The target is a STAS domain-containing protein from Mycobacteriaceae.

Target sequence: MTTPLTVQTRREEDTVVLEAVGEIDASNVSRFAEALDTATSQATDKLVVDLSAVEYLDSAAINVLVPHAESLHIVANPLLLRAFQVSGLAALARIDEAARDGNH

Starting minibinder sequence: MSLKEELEELAEELRDLERELRERASGRQAAFIFNQMGFVFSYIRSVRDDVNERDIRILRRLVAGAKRTGRETLREVERERQ

All structures and outcomes here are computed predictions, untested by experiment.

## Variant 1

The binder's Gln36 grazes target Ser59, its Tyr43 rests against target Arg82, and its Arg61 forms a salt bridge with target Glu23 while touching Tyr56. What does Gln36Val + Tyr43His + Arg61Lys do?

Result: Predicted affinity falls sharply, and no reliable binding mode emerges. The smaller histidine ring may cover Arg82 less well, but the three swaps cannot be separated. The starting sequence remains the working design.

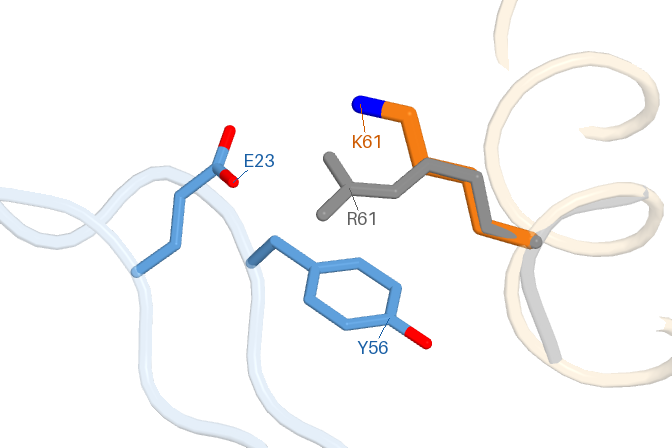
Arg61Lys overlaid on the earlier pose, with the old side chain gray, the new one orange, and target Glu23 and Tyr56 blue. Each close-up shows one of several predicted models, with close polar atoms joined by dashes; the text goes by what most predictions agree on, which may be fewer bonds.

## Variant 2

Binder Ser46 lightly touches target Arg82 and Val86. How does Gln36Asn + Ser46Asp + Arg61Lys fare, changing it along with the neighbors of target Ser59 and Glu23?

Result: The swaps are predicted to destabilize the complex severely, leaving its arrangement uncertain. Both variants so far share Arg61Lys, but both also replace Gln36, so the lysine cannot be singled out.

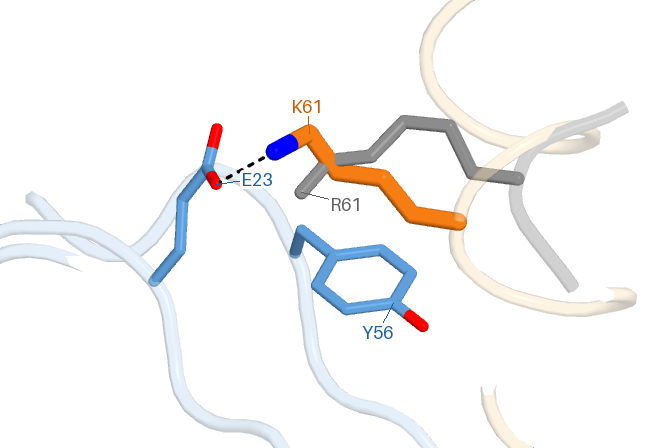
Arg61Lys beside target Glu23 and Tyr56.

## Variant 3

Leu17, in the binder's first helix, has no lasting target contact, while Arg54, in its third, lies against target Leu79. What follows from Leu17Ile + Arg54Leu?

Result: Predicted affinity rises, and both swaps enter the working design. Leu54 still meets Leu79, and Ile17 makes no steady contact. Pairing two leucines may outweigh the contacts lost by binder Phe39 and Ile58 with target Asp58 and Tyr56, respectively, though Ile17 could also contribute through the fold.

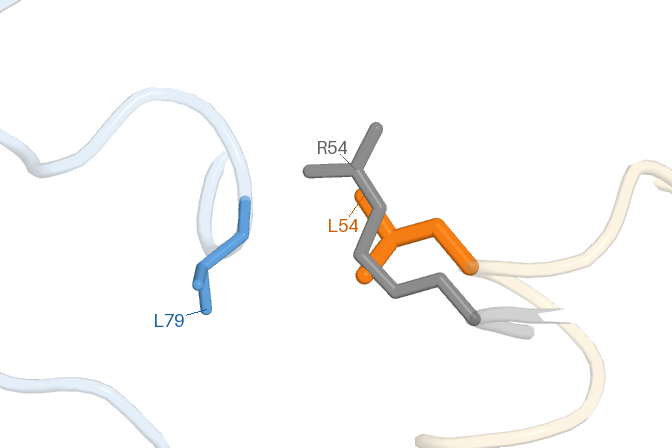
Arg54Leu next to target Leu79.

## Variant 4

In the binder's second helix, Tyr43 touches target Arg82 and Ala83, and Val47 also meets Arg82. What is the effect of Tyr43Arg + Val47Glu?

Result: The pair is expected to reduce affinity greatly, and the binder cannot be placed with confidence. Arg43 plausibly removes an aromatic surface while bringing positive charge near Arg82, although Glu47 may share the blame.

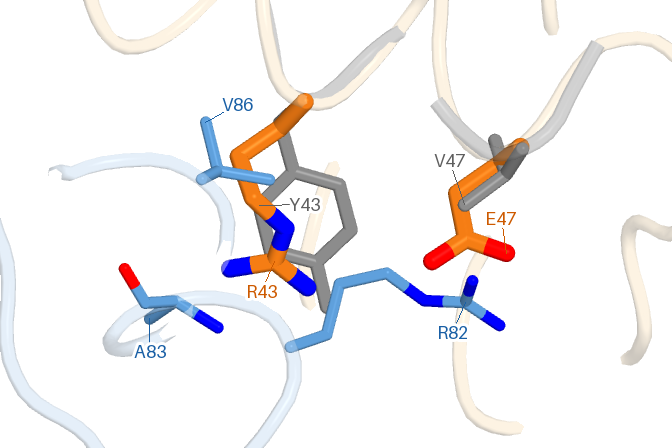
Tyr43Arg + Val47Glu superimposed on the earlier pose, with target Arg82, Ala83 and Val86.

## Variant 5

What happens when Val47Ala alone shortens the binder side chain resting against target Arg82?

Result: This swap is predicted to stabilize the complex and is carried forward. Ala47 still touches Arg82, and binder Ser46 now nestles against that arginine with hydrogen bonds from both backbone and side chain. Removing valine's branches probably lets Arg82 settle closer to the helix, offsetting a lost contact between binder Phe39 and target Ser87.

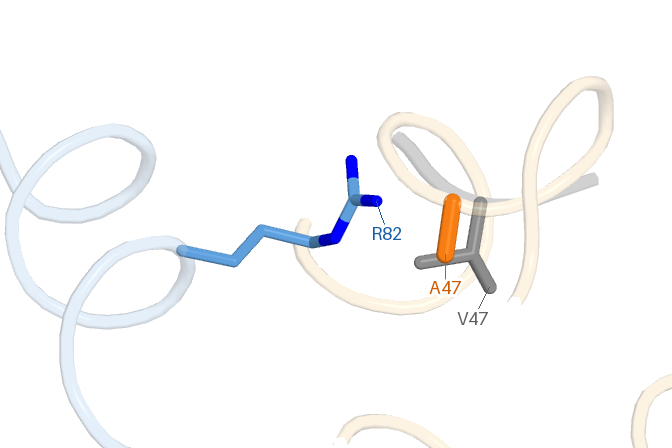
Val47Ala alongside target Arg82.

## Variant 6

Binder Ala47 presents a methyl group to target Arg82. How does adding a hydroxyl through Ala47Ser affect the design?

Result: Predicted affinity is essentially unchanged, so alanine stays. Ser47 keeps the Arg82 contact, and binder Phe39 regains target Asp58 and Ser87. Small size seems to matter more than polarity at position 47.

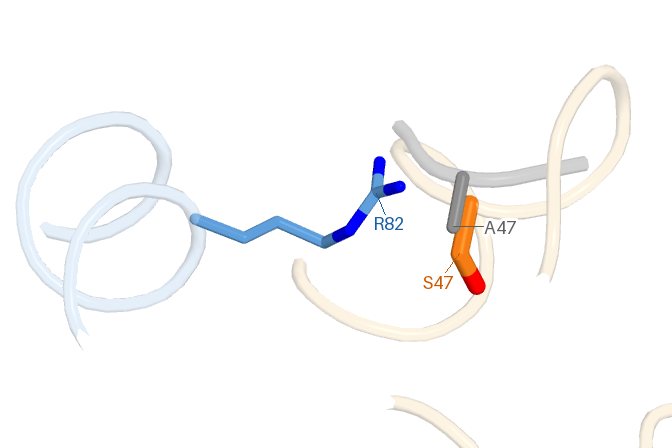
Ala47Ser beside target Arg82.

## Variant 7

Phe39, in the binder's second helix, sits among target Ser59, Ile62, Ala83 and Val86, while binder Arg61 pairs with target Glu23. What comes of Phe39Asp + Arg61Gln?

Result: Predicted affinity falls steeply, with no dependable model of the complex. Aspartate would put a charge into a largely nonpolar patch, and glutamine cannot form a salt bridge. Either could account for the loss.

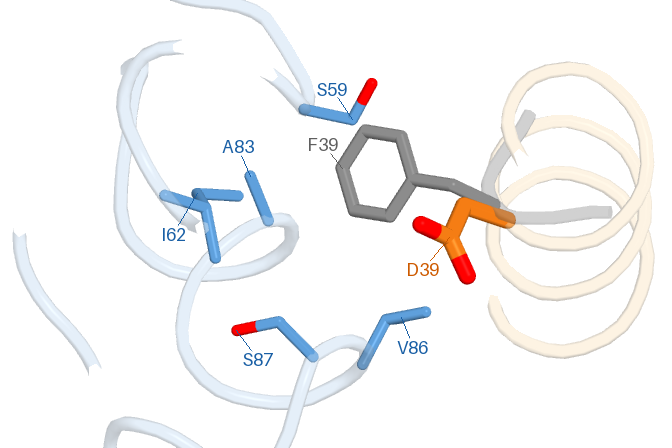
Phe39Asp laid over the earlier pose, among target Ser59, Ile62, Ala83, Val86 and Ser87.

## Variant 8

From the binder's third helix, Asp55 lies against target Arg82 and forms a salt bridge with it. How does Asp55Tyr fare?

Result: This single swap is predicted to destabilize the complex greatly, and no convincing bound arrangement remains. The negative charge probably helps hold Arg82 in place, though tyrosine's bulk may also interfere.

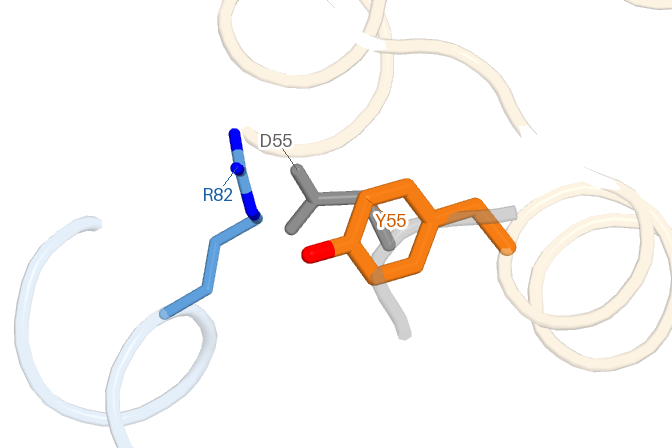
Asp55Tyr near target Arg82.

## Variant 9

Along the binder's third helix, Leu54 touches target Pro78 and Leu79, Ile58 touches target Tyr56 and Leu79, and Arg61 meets target Glu23 and Tyr56. What does Leu54Ala + Ile58Val + Arg61Glu do?

Result: It is expected to reduce affinity and is set aside. Ala54 and Val58 only brush the target. Glu61 keeps contact with Tyr56 and adds a backbone hydrogen bond to it, but sits near the like-charged Glu23. Thinner packing and repulsion are both plausible causes.

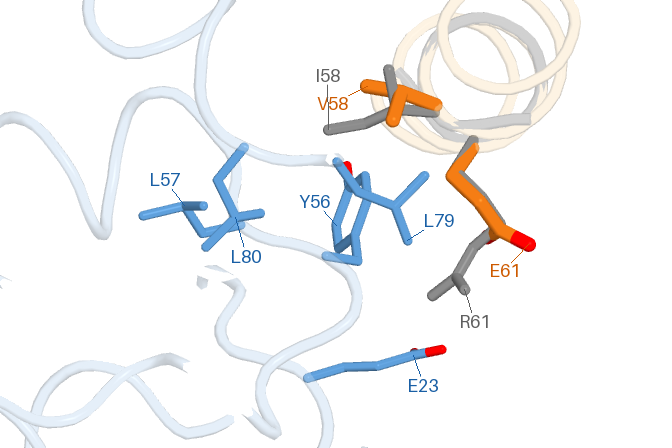
Ile58Val + Arg61Glu with target Glu23, Tyr56, Leu57, Leu79 and Leu80.

## Variant 10

Binder Leu62 leans on target Tyr56 and Asp58, next to the bridge from binder Arg61 to target Glu23. What is the outcome of Arg61Val + Leu62Tyr?

Result: Predicted affinity falls a long way. Both new residues touch Tyr56, and Tyr62 hydrogen-bonds to the backbone of target Leu57, but the salt bridge is gone. The added bond apparently cannot repay the lost charge pair or the cost of fitting a ring.

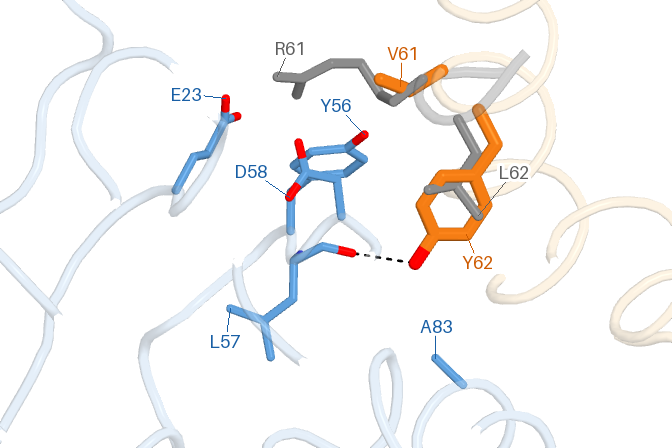
Arg61Val + Leu62Tyr with target Glu23, Tyr56, Leu57, Asp58 and Ala83.

## Variant 11

Suppose only Phe39Glu is made, replacing the binder ring that contacts target Ser59, Ile62, Ala83 and Val86. What changes?

Result: The swap is expected to reduce affinity drastically, and no trustworthy placement is found. This time position 39 alone is responsible, probably because a carboxylate would have to shed water in a patch offering no positive partner.

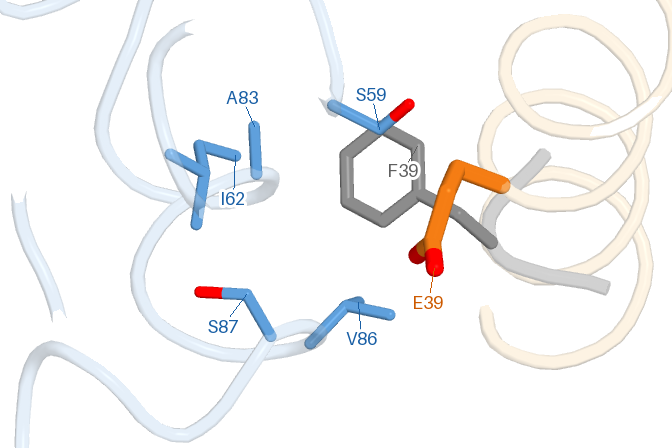
Phe39Glu amid target Ser59, Ile62, Ala83, Val86 and Ser87.

## Variant 12

Binder Ser46 hydrogen-bonds to target Arg82 through its backbone and side chain. How does the complex respond to Ser46Trp?

Result: Predicted affinity holds about level, and serine is retained. Trp46 leaves Arg82 to lie on target Gln85 and Val86. Binder Tyr43 also reaches Val86, and binder Asp50 gains a backbone hydrogen bond to Arg82, while binder Asp55 loses its packing there. The gains and losses seem to cancel.

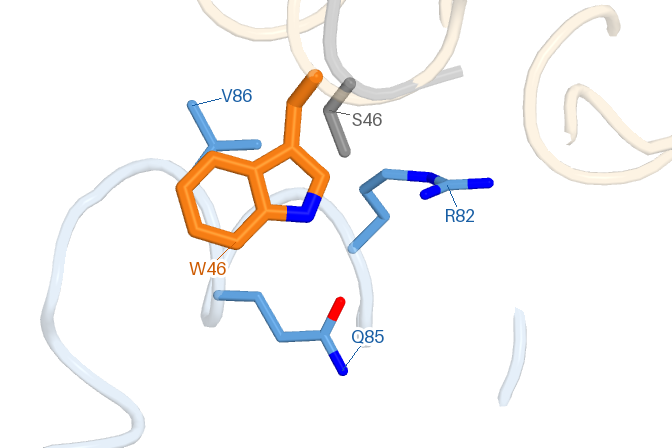
Ser46Trp with target Arg82, Gln85 and Val86.

## Variant 13

Binder Ser42 skims target Val86, while the binder's loop residue Asp50 and its Arg61 form salt bridges with target Arg82 and Glu23, respectively. What does Ser42Arg + Asp50Asn + Arg61Gln bring?

Result: The combination is predicted to destabilize the complex strongly. Arg42 rests on Val86, Asn50 hydrogen-bonds to Arg82, and Gln61 retains only target Tyr56. Binder Ile58 also loses target Leu79. Giving up two salt bridges is the likeliest explanation.

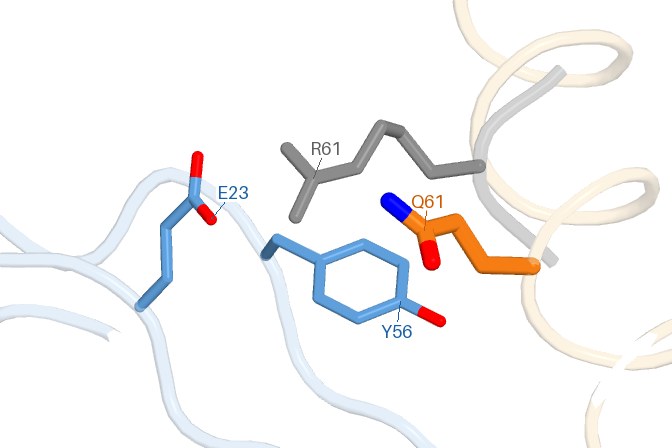
Arg61Gln near target Glu23 and Tyr56.

## Variant 14

Binder Tyr43 covers target Arg82 and Ala83, and binder Leu54 meets target Pro78 and Leu79. What happens with Tyr43Arg + Leu54Phe?

Result: Predicted affinity falls heavily, leaving the binding mode unresolved. Every variant replacing Tyr43 has fared this way, which suggests that its ring matters against Arg82, although none changes it alone.

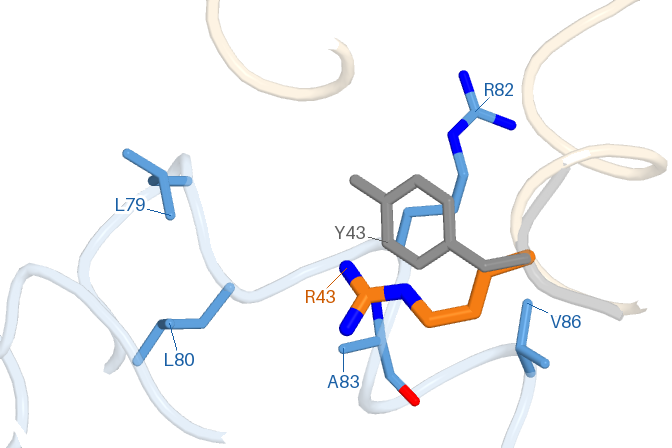
Tyr43Arg placed on the earlier pose, with target Leu79, Leu80, Arg82, Ala83 and Val86.

## Variant 15

In the working design, second-helix Asn35 has no steady target contact, Leu54 touches target Pro78 and Leu79, and Arg61 engages target Glu23 and Tyr56. How does Asn35Asp + Leu54Asp + Arg61Lys fare?

Result: The trio is expected to enhance affinity and joins the working design. Asp35 hydrogen-bonds to target Asn63, Asp54 still touches Leu79, and Lys61 preserves both the salt bridge and the Tyr56 contact. Binder Phe39 also regains target Ser87. The hydrogen bond may help, but no swap is isolated. Since lysine is tolerated here, the losses in variants 1 and 2 more likely arise from their other swaps.

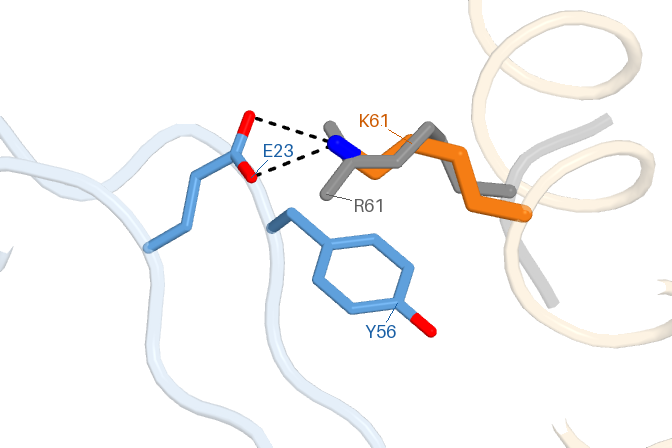
Arg61Lys with target Glu23 and Tyr56.

## Variant 16

The binder's own Glu23, in its first helix, makes no lasting target contact, while its Phe39 touches target Asp58, Ser59, Ile62, Ala83, Val86 and Ser87. What follows from Glu23Arg + Phe39Leu?

Result: Predicted affinity falls, and neither swap is kept. Arg23 finds no steady partner on the target, and Leu39 reaches only Ser59, Val86 and Ser87. Leucine is nonpolar but probably too small to fill the patch, though an indirect effect of Arg23 remains possible.

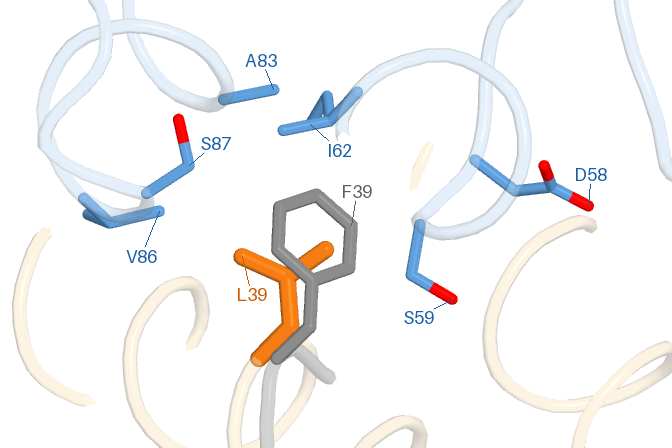
Phe39Leu among target Asp58, Ser59, Ile62, Ala83, Val86 and Ser87.

## The final design

Variant 15 is the best overall, with predicted affinity far above that of the start. It carries Leu17Ile + Asn35Asp + Val47Ala + Arg54Asp + Arg61Lys.

Final sequence: MSLKEELEELAEELRDIERELRERASGRQAAFIFDQMGFVFSYIRSARDDVNEDDIRILRKLVAGAKRTGRETLREVERERQ

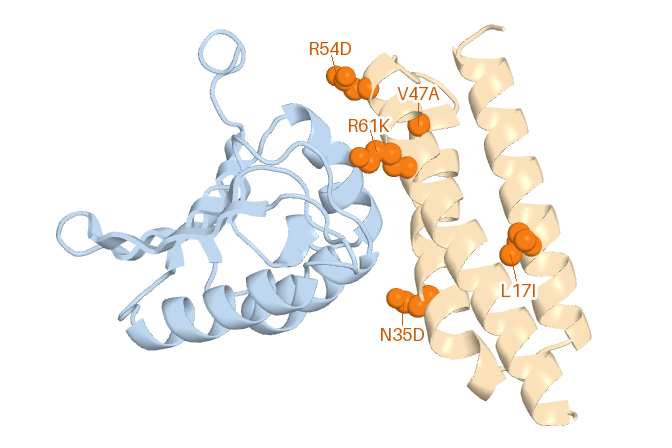
The final complex, with the target pale blue, the binder pale orange, and side chains that differ from the start as orange spheres.

## What this target wants

The predictions favor a large nonpolar ring at binder position 39, against target Ile62, Ala83 and Val86. They also favor surrounding target Arg82 with the binder's aromatic Tyr43, acidic Asp50 and Asp55, and a small residue at 47. Binder position 46 can offer either serine's hydrogen bonds or tryptophan's packing.

On the binder's third helix, the preferred pattern is a positive charge at 61, facing target Glu23, with Ile58 and Leu62 against target Tyr56. Binder position 54 accepts varied chemistry, and aspartate at 35 can reach target Asn63.

The clearest things to avoid in the binder are a negative charge at 39 and tyrosine in place of Asp55. Variants with several swaps also argue against shrinking Phe39, replacing Tyr43, or removing the positive charge at 61.